Target, an SRPBCC domain-containing protein from an Anaerolineales bacterium: MATVDEIRREIELPHRPDRVWQAITDPTQVAQWFGDHVSYELTPGAPMHMAWDQFGEVSGRIEVVEPTSRFAFRWRATGVPESEPMTARNSTLVTYYLDAIPAGTRLIVSETGFATLPEALRIAALRENNHGWDVELAEFLAYLKGGPA

Starting binder, a nanobody (VHH) of 125 residues: EVQLLESGGGLVQPGGSLRLSCAASGRTDSLKAMGWFRQAPGKGREFVATIIILFDSTYYGDSVKGRFTISRDNSKNTAYLQMNSLRAEDTAVYYCAAAEKLDRFNPGKFGWAYWGQGTQVTVSS

Backbone model:
């Protein structure tokens, strides 16, 4: 059986690329749709922390910051503590791609690296993160539409 | 407001199949998920299945996984529950539900704000 390496979602947003960019990269805005507490400096190499009140925390590192085009971070799989050094065997890479389109922005979210996880961790991460991306992107669409003041 | 109208319930023999429909009307553009719950006599309400509207991603309760399939027709704002390999323990009133708020970790705990009237499914030999 082929080992699944990627979770991928694509949405078209009736919002300009610079608005979408701010919504996915500014920790204050990210905390409105992706987590309850979000902390990082928007700089390649910076440590990243995210938390959901009911369940827990994940930690990682910002990898790519190309304004209005590409944002990427690597984060530890669920259940891997921050004290454990981050490696390909315990983390995945999330990449957001933004393209301008006539109606606004095409956003692609790609999480890769599941094939390098140990099997039990891979199975759990794929299950949890497929559900997570479905939920978080639906909340993202609603966040952009409703707009905070 | 969103209104939900179920149909398709009935009497079926063990091992048989049945398809439920749930048509949504009203202000449906705010909905993020549609789903099915069931309540057997003397029991609490049980999560059966959900479909997340943005991507048509599906999630199932353990007792029905592999036997039931939820699907959706976007053009008709309608969700379907295909129930195969039915068993006596599947006998229940089935309720369609819709949510405007999702839960990051548990599909059974979405904000199920809208409910249909229920449709009876009876599996009996």
């Amino acid at each position: 059986m082929a080992t699944v390496d990627e979770i991928r979602r694509e949405i078209e947003l009736p919002h300009r690329p610079d608005r979408v960019w701010q919504a996915i990269t500014d920790p204050t805005q990210v905390a409105q749709w992706f987590g309850d507490h979000v902390s990082y400096e928007l700089t390649p190499g910076a440590p990243m922390h995210m938390a959901w009140d009911q369940f827990g925390e994940v930690s990682g590192r910002i990898e790519v910051v190309e304004p209005t085009s590409r944002f990427a971070f690597r984060w530890r799989a669920t259940g891997v503590p921050e004290s454990e050094p981050m490696t390909a065997r315990n983390s995945t890479l999330v990449t957001y791609y933004l393209d301008a389109i006539p109606a606004g922005t095409r956003l692609i979210v790609s999480e890769t690296g599941f094939a390098t996880l140990p099997e039990a961790l891979r199975i759990a991460a794929l299950r949890e993160n497929n559900h997570g991306w479905d939920v978080e992107l639906a909340e993202f669409l609603a966040y952009l539409k409703g707009g905070p003041a | 407001e969103v209104q939900l109208l179920e149909s398709g319930g009935g009497l079926v023999q063990p091992g048989g199949s049945l398809r439920l429909s749930c048509a949504a009307s009203g202000r449906t553009d705010s909905l993020k998920a549609m789903g099915w719950f069931r309540q057997a006599p003397g029991k609490g309400r049980e999560f059966v299945a959900t479909i997340i509207i943005l991507f048509d991603s599906t999630y199932y309760g353990d007792s029905v996984k592999g036997r039931f399939t939820i699907s959706r027709d976007n053009s008709k704002n309608t969700a379907y529950l295909q129930m195969n390999s039915l068993r006596a323990e599947d006998t229940a009133v089935y309720y369609c539900a819709a949510a405007e708020k999702l839960d990051r970790f548990n599909p059974g705990k979405f904000g199920w704000a809208y409910w249909g009237q229920g449709t009876q499914v009876t599996v009996s030999s």

The site is mostly helical, spanning target residues E128 to K145. Beside this stretch lie strand residues R9, E10, I11, W52, F55 and W75, and loop residues F34 and Q54. Binder positions are numbered sequentially along the chain, not by an antibody scheme.

All structures and binding effects here are computational predictions, with no experimental measurements behind them. Each round changes the working design, the best one so far, and is compared with it.

## Round 1: L54Y

What does L54Y do in the binder's CDR2?

It causes a large predicted loss. The leucine rests against target I11, L137 and A138, a nonpolar patch where strand meets helix. With tyrosine, the binder cannot be placed reliably. The patch may suit leucine's size and shape better than a long ring with a polar tip.

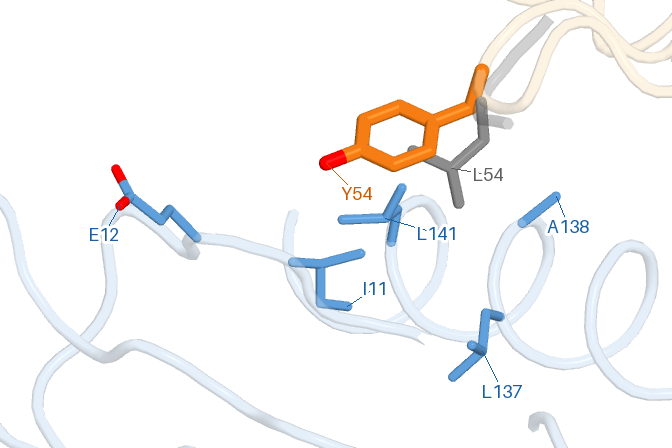
L54Y is shown near target I11, L137 and A138, with the old side chain gray, the new one orange and target residues blue. Here and below, any dashes link polar atoms that lie close in one sampled model; the discussion ignores those that don't recur across predictions.

## Round 2: R104Y

How does the design fare with R104Y in CDR3?

The predicted loss is large. Arginine lies along target G132 and E136, forms a salt bridge with E136 and hydrogen-bonds to H131 through its backbone. The tyrosine variant has no dependable modelled arrangement. Losing the positive charge probably matters, and a rigid ring may also fit poorly.

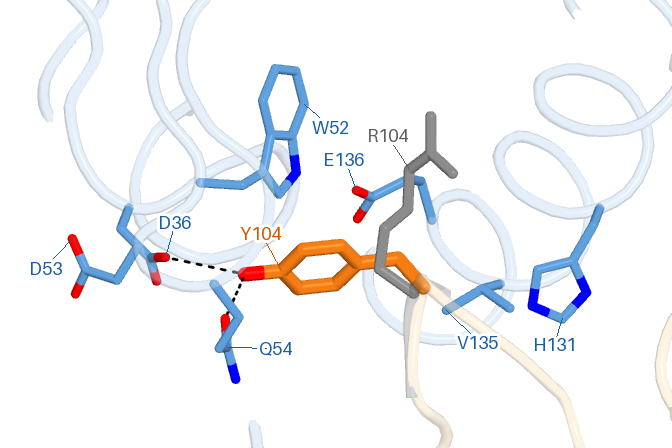
R104Y is shown with target W52, H131, V135 and E136.

## Round 3: K32R and P107H

What follows from pairing K32R in CDR1 with P107H in CDR3?

A large predicted loss follows. Binder K32 touches target A138 and pairs with the charge of E139, while binder P107 sits against target H131. Arginine keeps the charge and histidine removes proline's backbone restraint, but the resulting complex is too uncertain to interpret, and neither swap can be blamed alone.

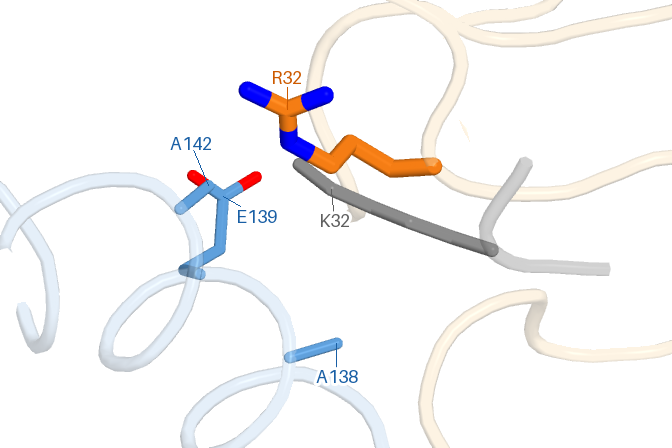
K32R is shown beside target A138, E139 and A142.

## Round 4: F105Y and N106D

Do the neighboring CDR3 swaps F105Y and N106D change the prediction?

They leave it essentially unchanged. Binder F105 meets target W52 and F55, whereas tyrosine keeps only F55. Binder R104 picks up W52 and lets go of G132, and position 106 just grazes target H131 either way. These shifts may offset each other. Neither swap is kept.

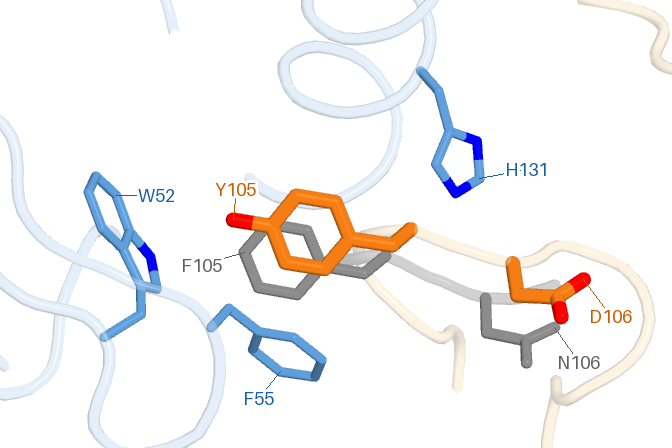
F105Y and N106D are shown with target W52, F55 and H131.

## Round 5: R104I

What happens with R104I in CDR3?

The result is a predicted loss. Isoleucine preserves the backbone hydrogen bond to target H131 and the contacts with G132 and E136, and it also reaches W52. It cannot form the salt bridge to E136. Together with R104Y, this suggests that nonpolar contact does not make up for arginine's charge here.

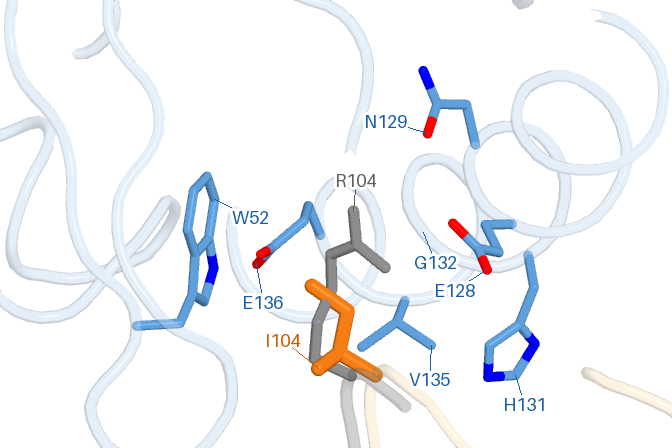
R104I is shown among target W52, H131, G132 and E136.

## Round 6: D29S and L102H

Where do D29S in CDR1 and L102H in CDR3 take the design?

They lead to a large predicted loss. Binder D29 forms a salt bridge with target K145, and binder L102 leans on target V135. Serine removes a charge, while histidine puts a polar ring beside a nonpolar side chain. No trustworthy complex emerges, and either swap or both could be responsible.

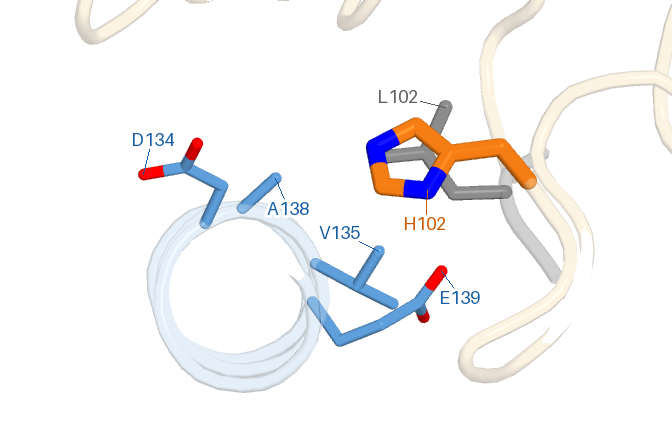
L102H is shown near target D134, V135, A138 and E139.

## Round 7: S57R

What is the effect of S57R in CDR2?

It brings a large predicted loss. The small serine hydrogen-bonds to target D134. Arginine could in principle pair with that acid, yet the binder's position becomes uncertain. There may be too little room for it, and the positive charge of nearby target R9 could add to the difficulty.

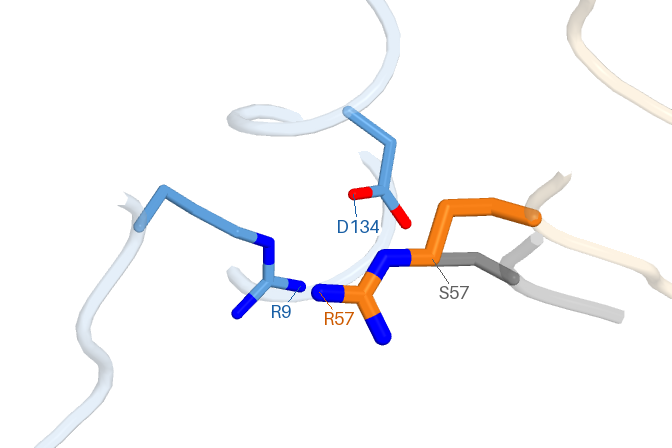
S57R is shown with target R9 and D134.

## Round 8: L54G and F110W

How does L54G in CDR2 combine with F110W in CDR3?

The pair produces a large predicted loss. Glycine removes the side chain covering target I11, L137 and A138, and tryptophan enlarges the ring next to target H131. The binder finds no convincing placement. Uncovering the nonpolar patch is a plausible cause, but the two effects cannot be separated.

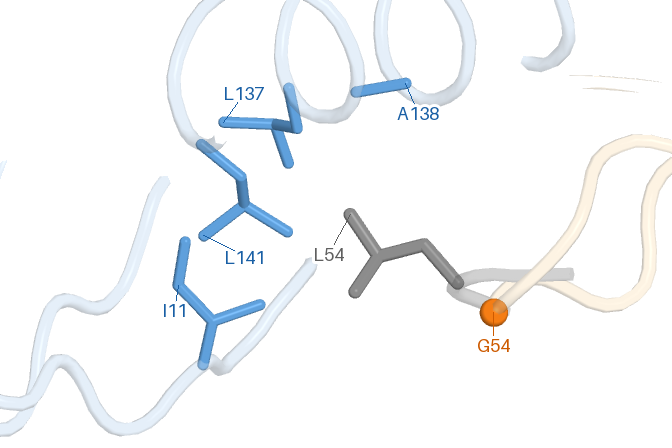
L54G is shown beside target I11, L137, A138 and L141.

## Round 9: D103R

What comes of reversing a CDR3 charge with D103R?

A predicted loss comes of it. The aspartate's backbone hydrogen-bonds to target H131, whereas the arginine only brushes H131 and V135. Elsewhere, binder R104 reaches target W52 and N129, and binder F105 reaches E128. The loop seems to settle differently, though the contacts do not clearly explain the loss.

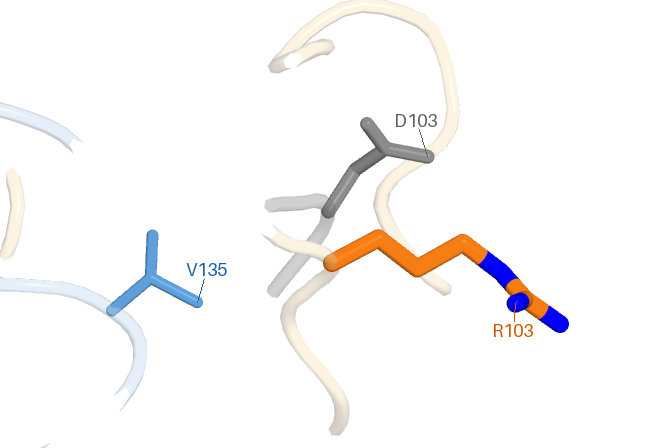
D103R is shown next to target V135.

## Round 10: K32L

How does K32L in CDR1 affect the design?

It gives a predicted gain and joins the working design. Lysine's salt bridge to target E139 disappears, and leucine makes only light contact with A138. The additions come elsewhere: binder S57 nestles against target D134, R104 against W52, and F110 against V135. An uncharged residue here may let the whole binder sit more snugly.

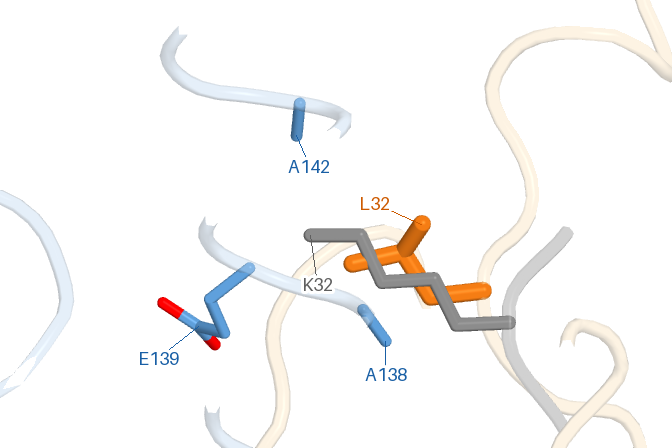
K32L is shown with target A138, E139 and A142.

## Round 11: D103L

What does D103L do in CDR3?

The outcome is a large predicted loss. The aspartate contributes a backbone hydrogen bond to target H131, which leucine could in principle make too. However, the modelled complex is unreliable, so there are no new contacts to account for the result. An effect on loop shape is possible.

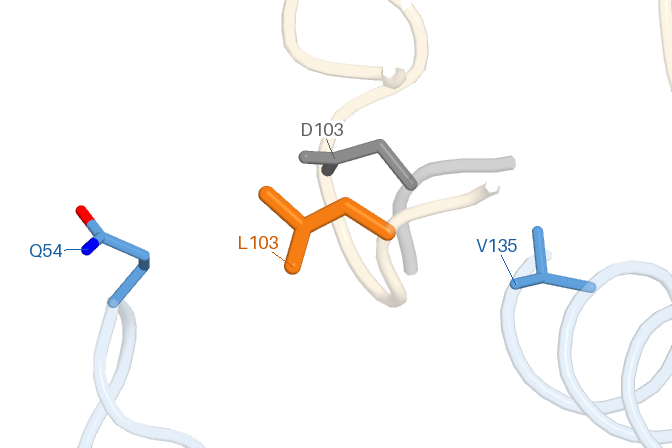
D103L is shown near target Q54 and V135.

## Round 12: I52N

How does the binder respond to I52N in CDR2?

It suffers a large predicted loss. Isoleucine presses against target D134 on the helix. Asparagine might offer that acid a hydrogen bond, but no clear binding arrangement results. The branched nonpolar side chain probably provides a fit, or support for CDR2, that the amide lacks.

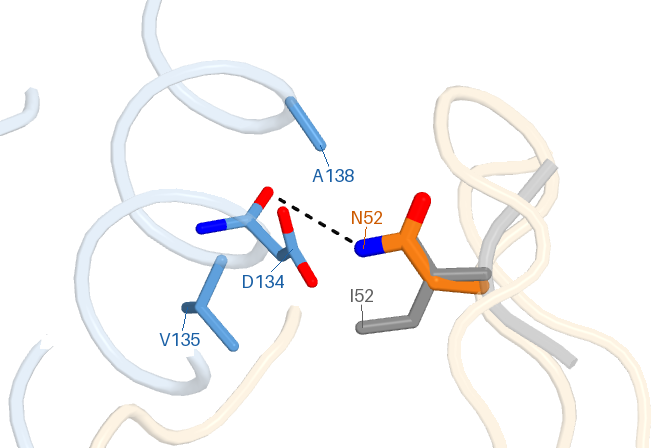
I52N is shown beside target D134, V135 and A138.

## Round 13: F110Y

What does adding a hydroxyl through F110Y do in CDR3?

It yields a predicted gain, and the working design now carries K32L and F110Y. Tyrosine keeps phenylalanine's contacts with target H131 and V135 and adds a hydrogen bond to H131. Binder D103 loses its backbone bond to that histidine. The trade appears favorable, perhaps because the same ring now supplies both shape fit and a polar partner.

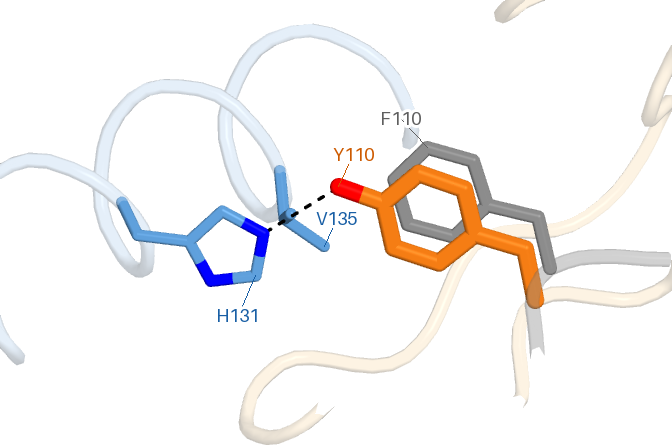
F110Y is shown with target H131 and V135.

## Round 14: K101P

What is the result of K101P in CDR3?

The swap causes a large predicted loss. Lysine only skims target E139, so little direct contact is at stake, yet the proline variant cannot be positioned with any certainty. Proline restricts the backbone and removes its amide hydrogen, which may distort the loop leading into binder L102 and R104.

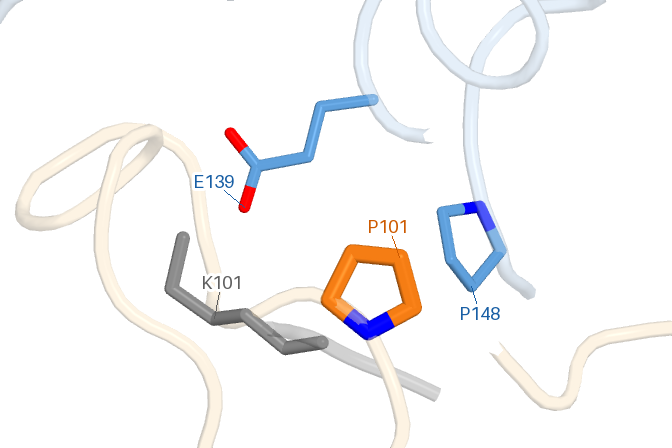
K101P is shown near target E139 and P148.

## Round 15: S57F

How does S57F play out in CDR2?

It ends in a large predicted loss. Phenylalanine touches target R9 and D134 but gives up serine's hydrogen bond to D134. Binder F55 loses contact with R9 and D134, and binder L54 with L137. The ring seems to displace its neighbors, and together with S57R this suggests a position with little spare room.

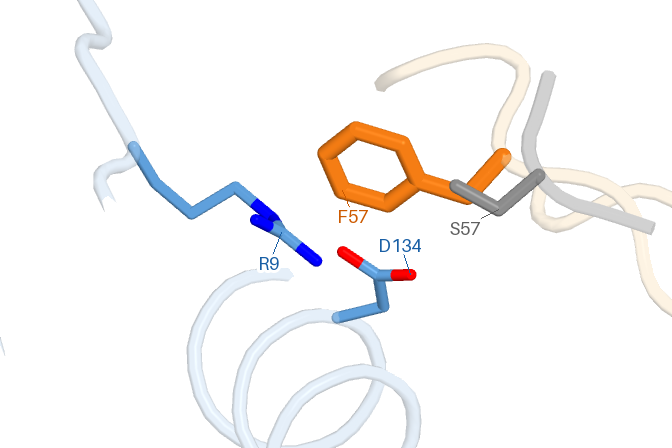
S57F is shown with target R9 and D134.

## Round 16: L32M

Does L32M in CDR1 make a difference?

The prediction stays about level, so leucine remains. Methionine sits more firmly on target A138, where leucine only grazes A138 and E139. Meanwhile, binder R104 loses a hydrogen bond to target N129, and binder Y110 loses contact with V135. Either nonpolar side chain appears acceptable here.

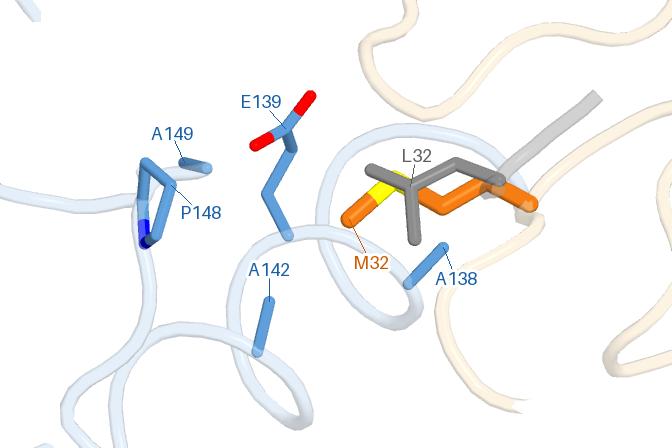
L32M is shown beside target A138, E139 and A142.

## Round 17: D103Y and N106D

What happens when D103Y and N106D enter CDR3 together?

They deliver a predicted gain, and both join the working design. Aspartate 103 lightly touches target H131 and V135, and tyrosine extends that light contact to Q54 and F55. Position 106 still just brushes H131, while binder R104 gains contact with target V135. These modest changes do not fully explain the gain, and neither swap can take the credit alone.

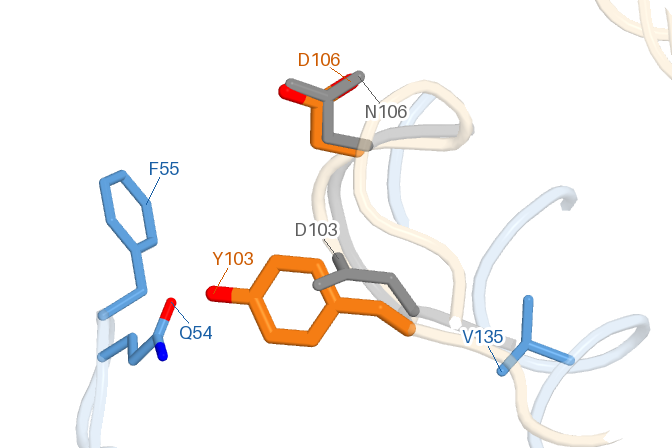
D103Y and N106D are shown with target Q54, F55 and V135.

## Round 18: Y103R

What does Y103R do in this version of CDR3?

There is no appreciable predicted change, and tyrosine stays. Arginine replaces tyrosine's light contacts with a salt bridge to target D36 and a hydrogen bond to the D53 backbone. Binder K101 also pairs with target E139. However, binder R104 loses its backbone bond to H131 and its close fit against V135 and E136, which may cancel the benefit. Arginine's different showing in round 9 suggests that this position depends on its surroundings.

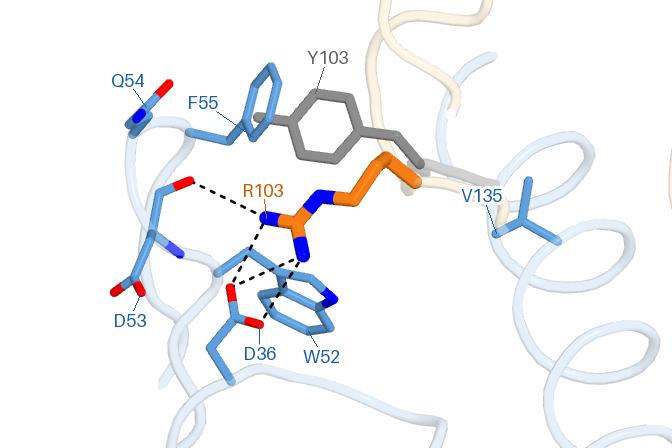
Y103R is shown among target D36, D53, Q54, F55 and V135.

## What the target wants

The best design overall carries K32L, D103Y, N106D and F110Y. It shows a large predicted gain over the start, and its interface is modelled with confidence.

Final sequence: EVQLLESGGGLVQPGGSLRLSCAASGRTDSLLAMGWFRQAPGKGREFVATIIILFDSTYYGDSVKGRFTISRDNSKNTAYLQMNSLRAEDTAVYYCAAAEKLYRFDPGKYGWAYWGQGTQVTVSS

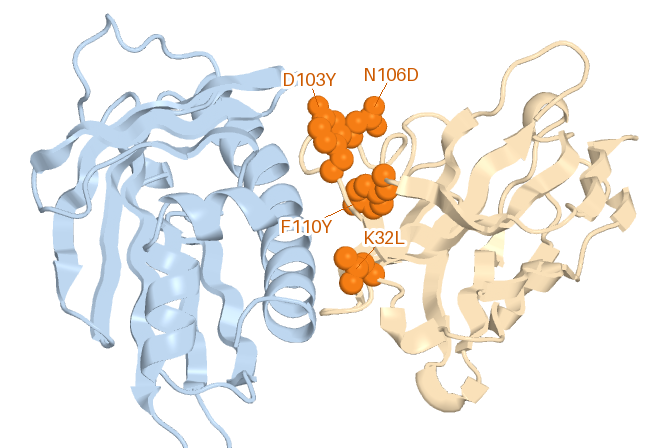
The whole final complex is shown with the target pale blue, the binder pale orange and the side chains that differ from the start as orange spheres.

The predictions favor a closely fitted CDR2. Binder L54 and F55 cover the patch around target I11 and L137, while I52, S57 and Y59 gather around target D134, the last two hydrogen-bonding to it. Position 52 appears to need a nonpolar side chain, 54 a medium-sized aliphatic one, and 57 a small polar one.

In CDR3, they favor arginine at 104, which pairs with target E136, and tyrosine at 110, which both touches and hydrogen-bonds to H131. Binder L102, F105 and P107 add nonpolar contact with target V135, the W52 and F55 rings, and H131, respectively. Tyrosine or arginine serves at 103 alongside D106. In CDR1, leucine or methionine is preferred to lysine at 32, and the final leucine lies against target E139 and A142.

The predictions argue against tyrosine at binder position 54, bulk at 57, asparagine at 52, proline at 101, leucine at 103 and uncharged replacements for R104. A new contact or salt bridge is favored only if the rest of the binder stays well seated on the target helix.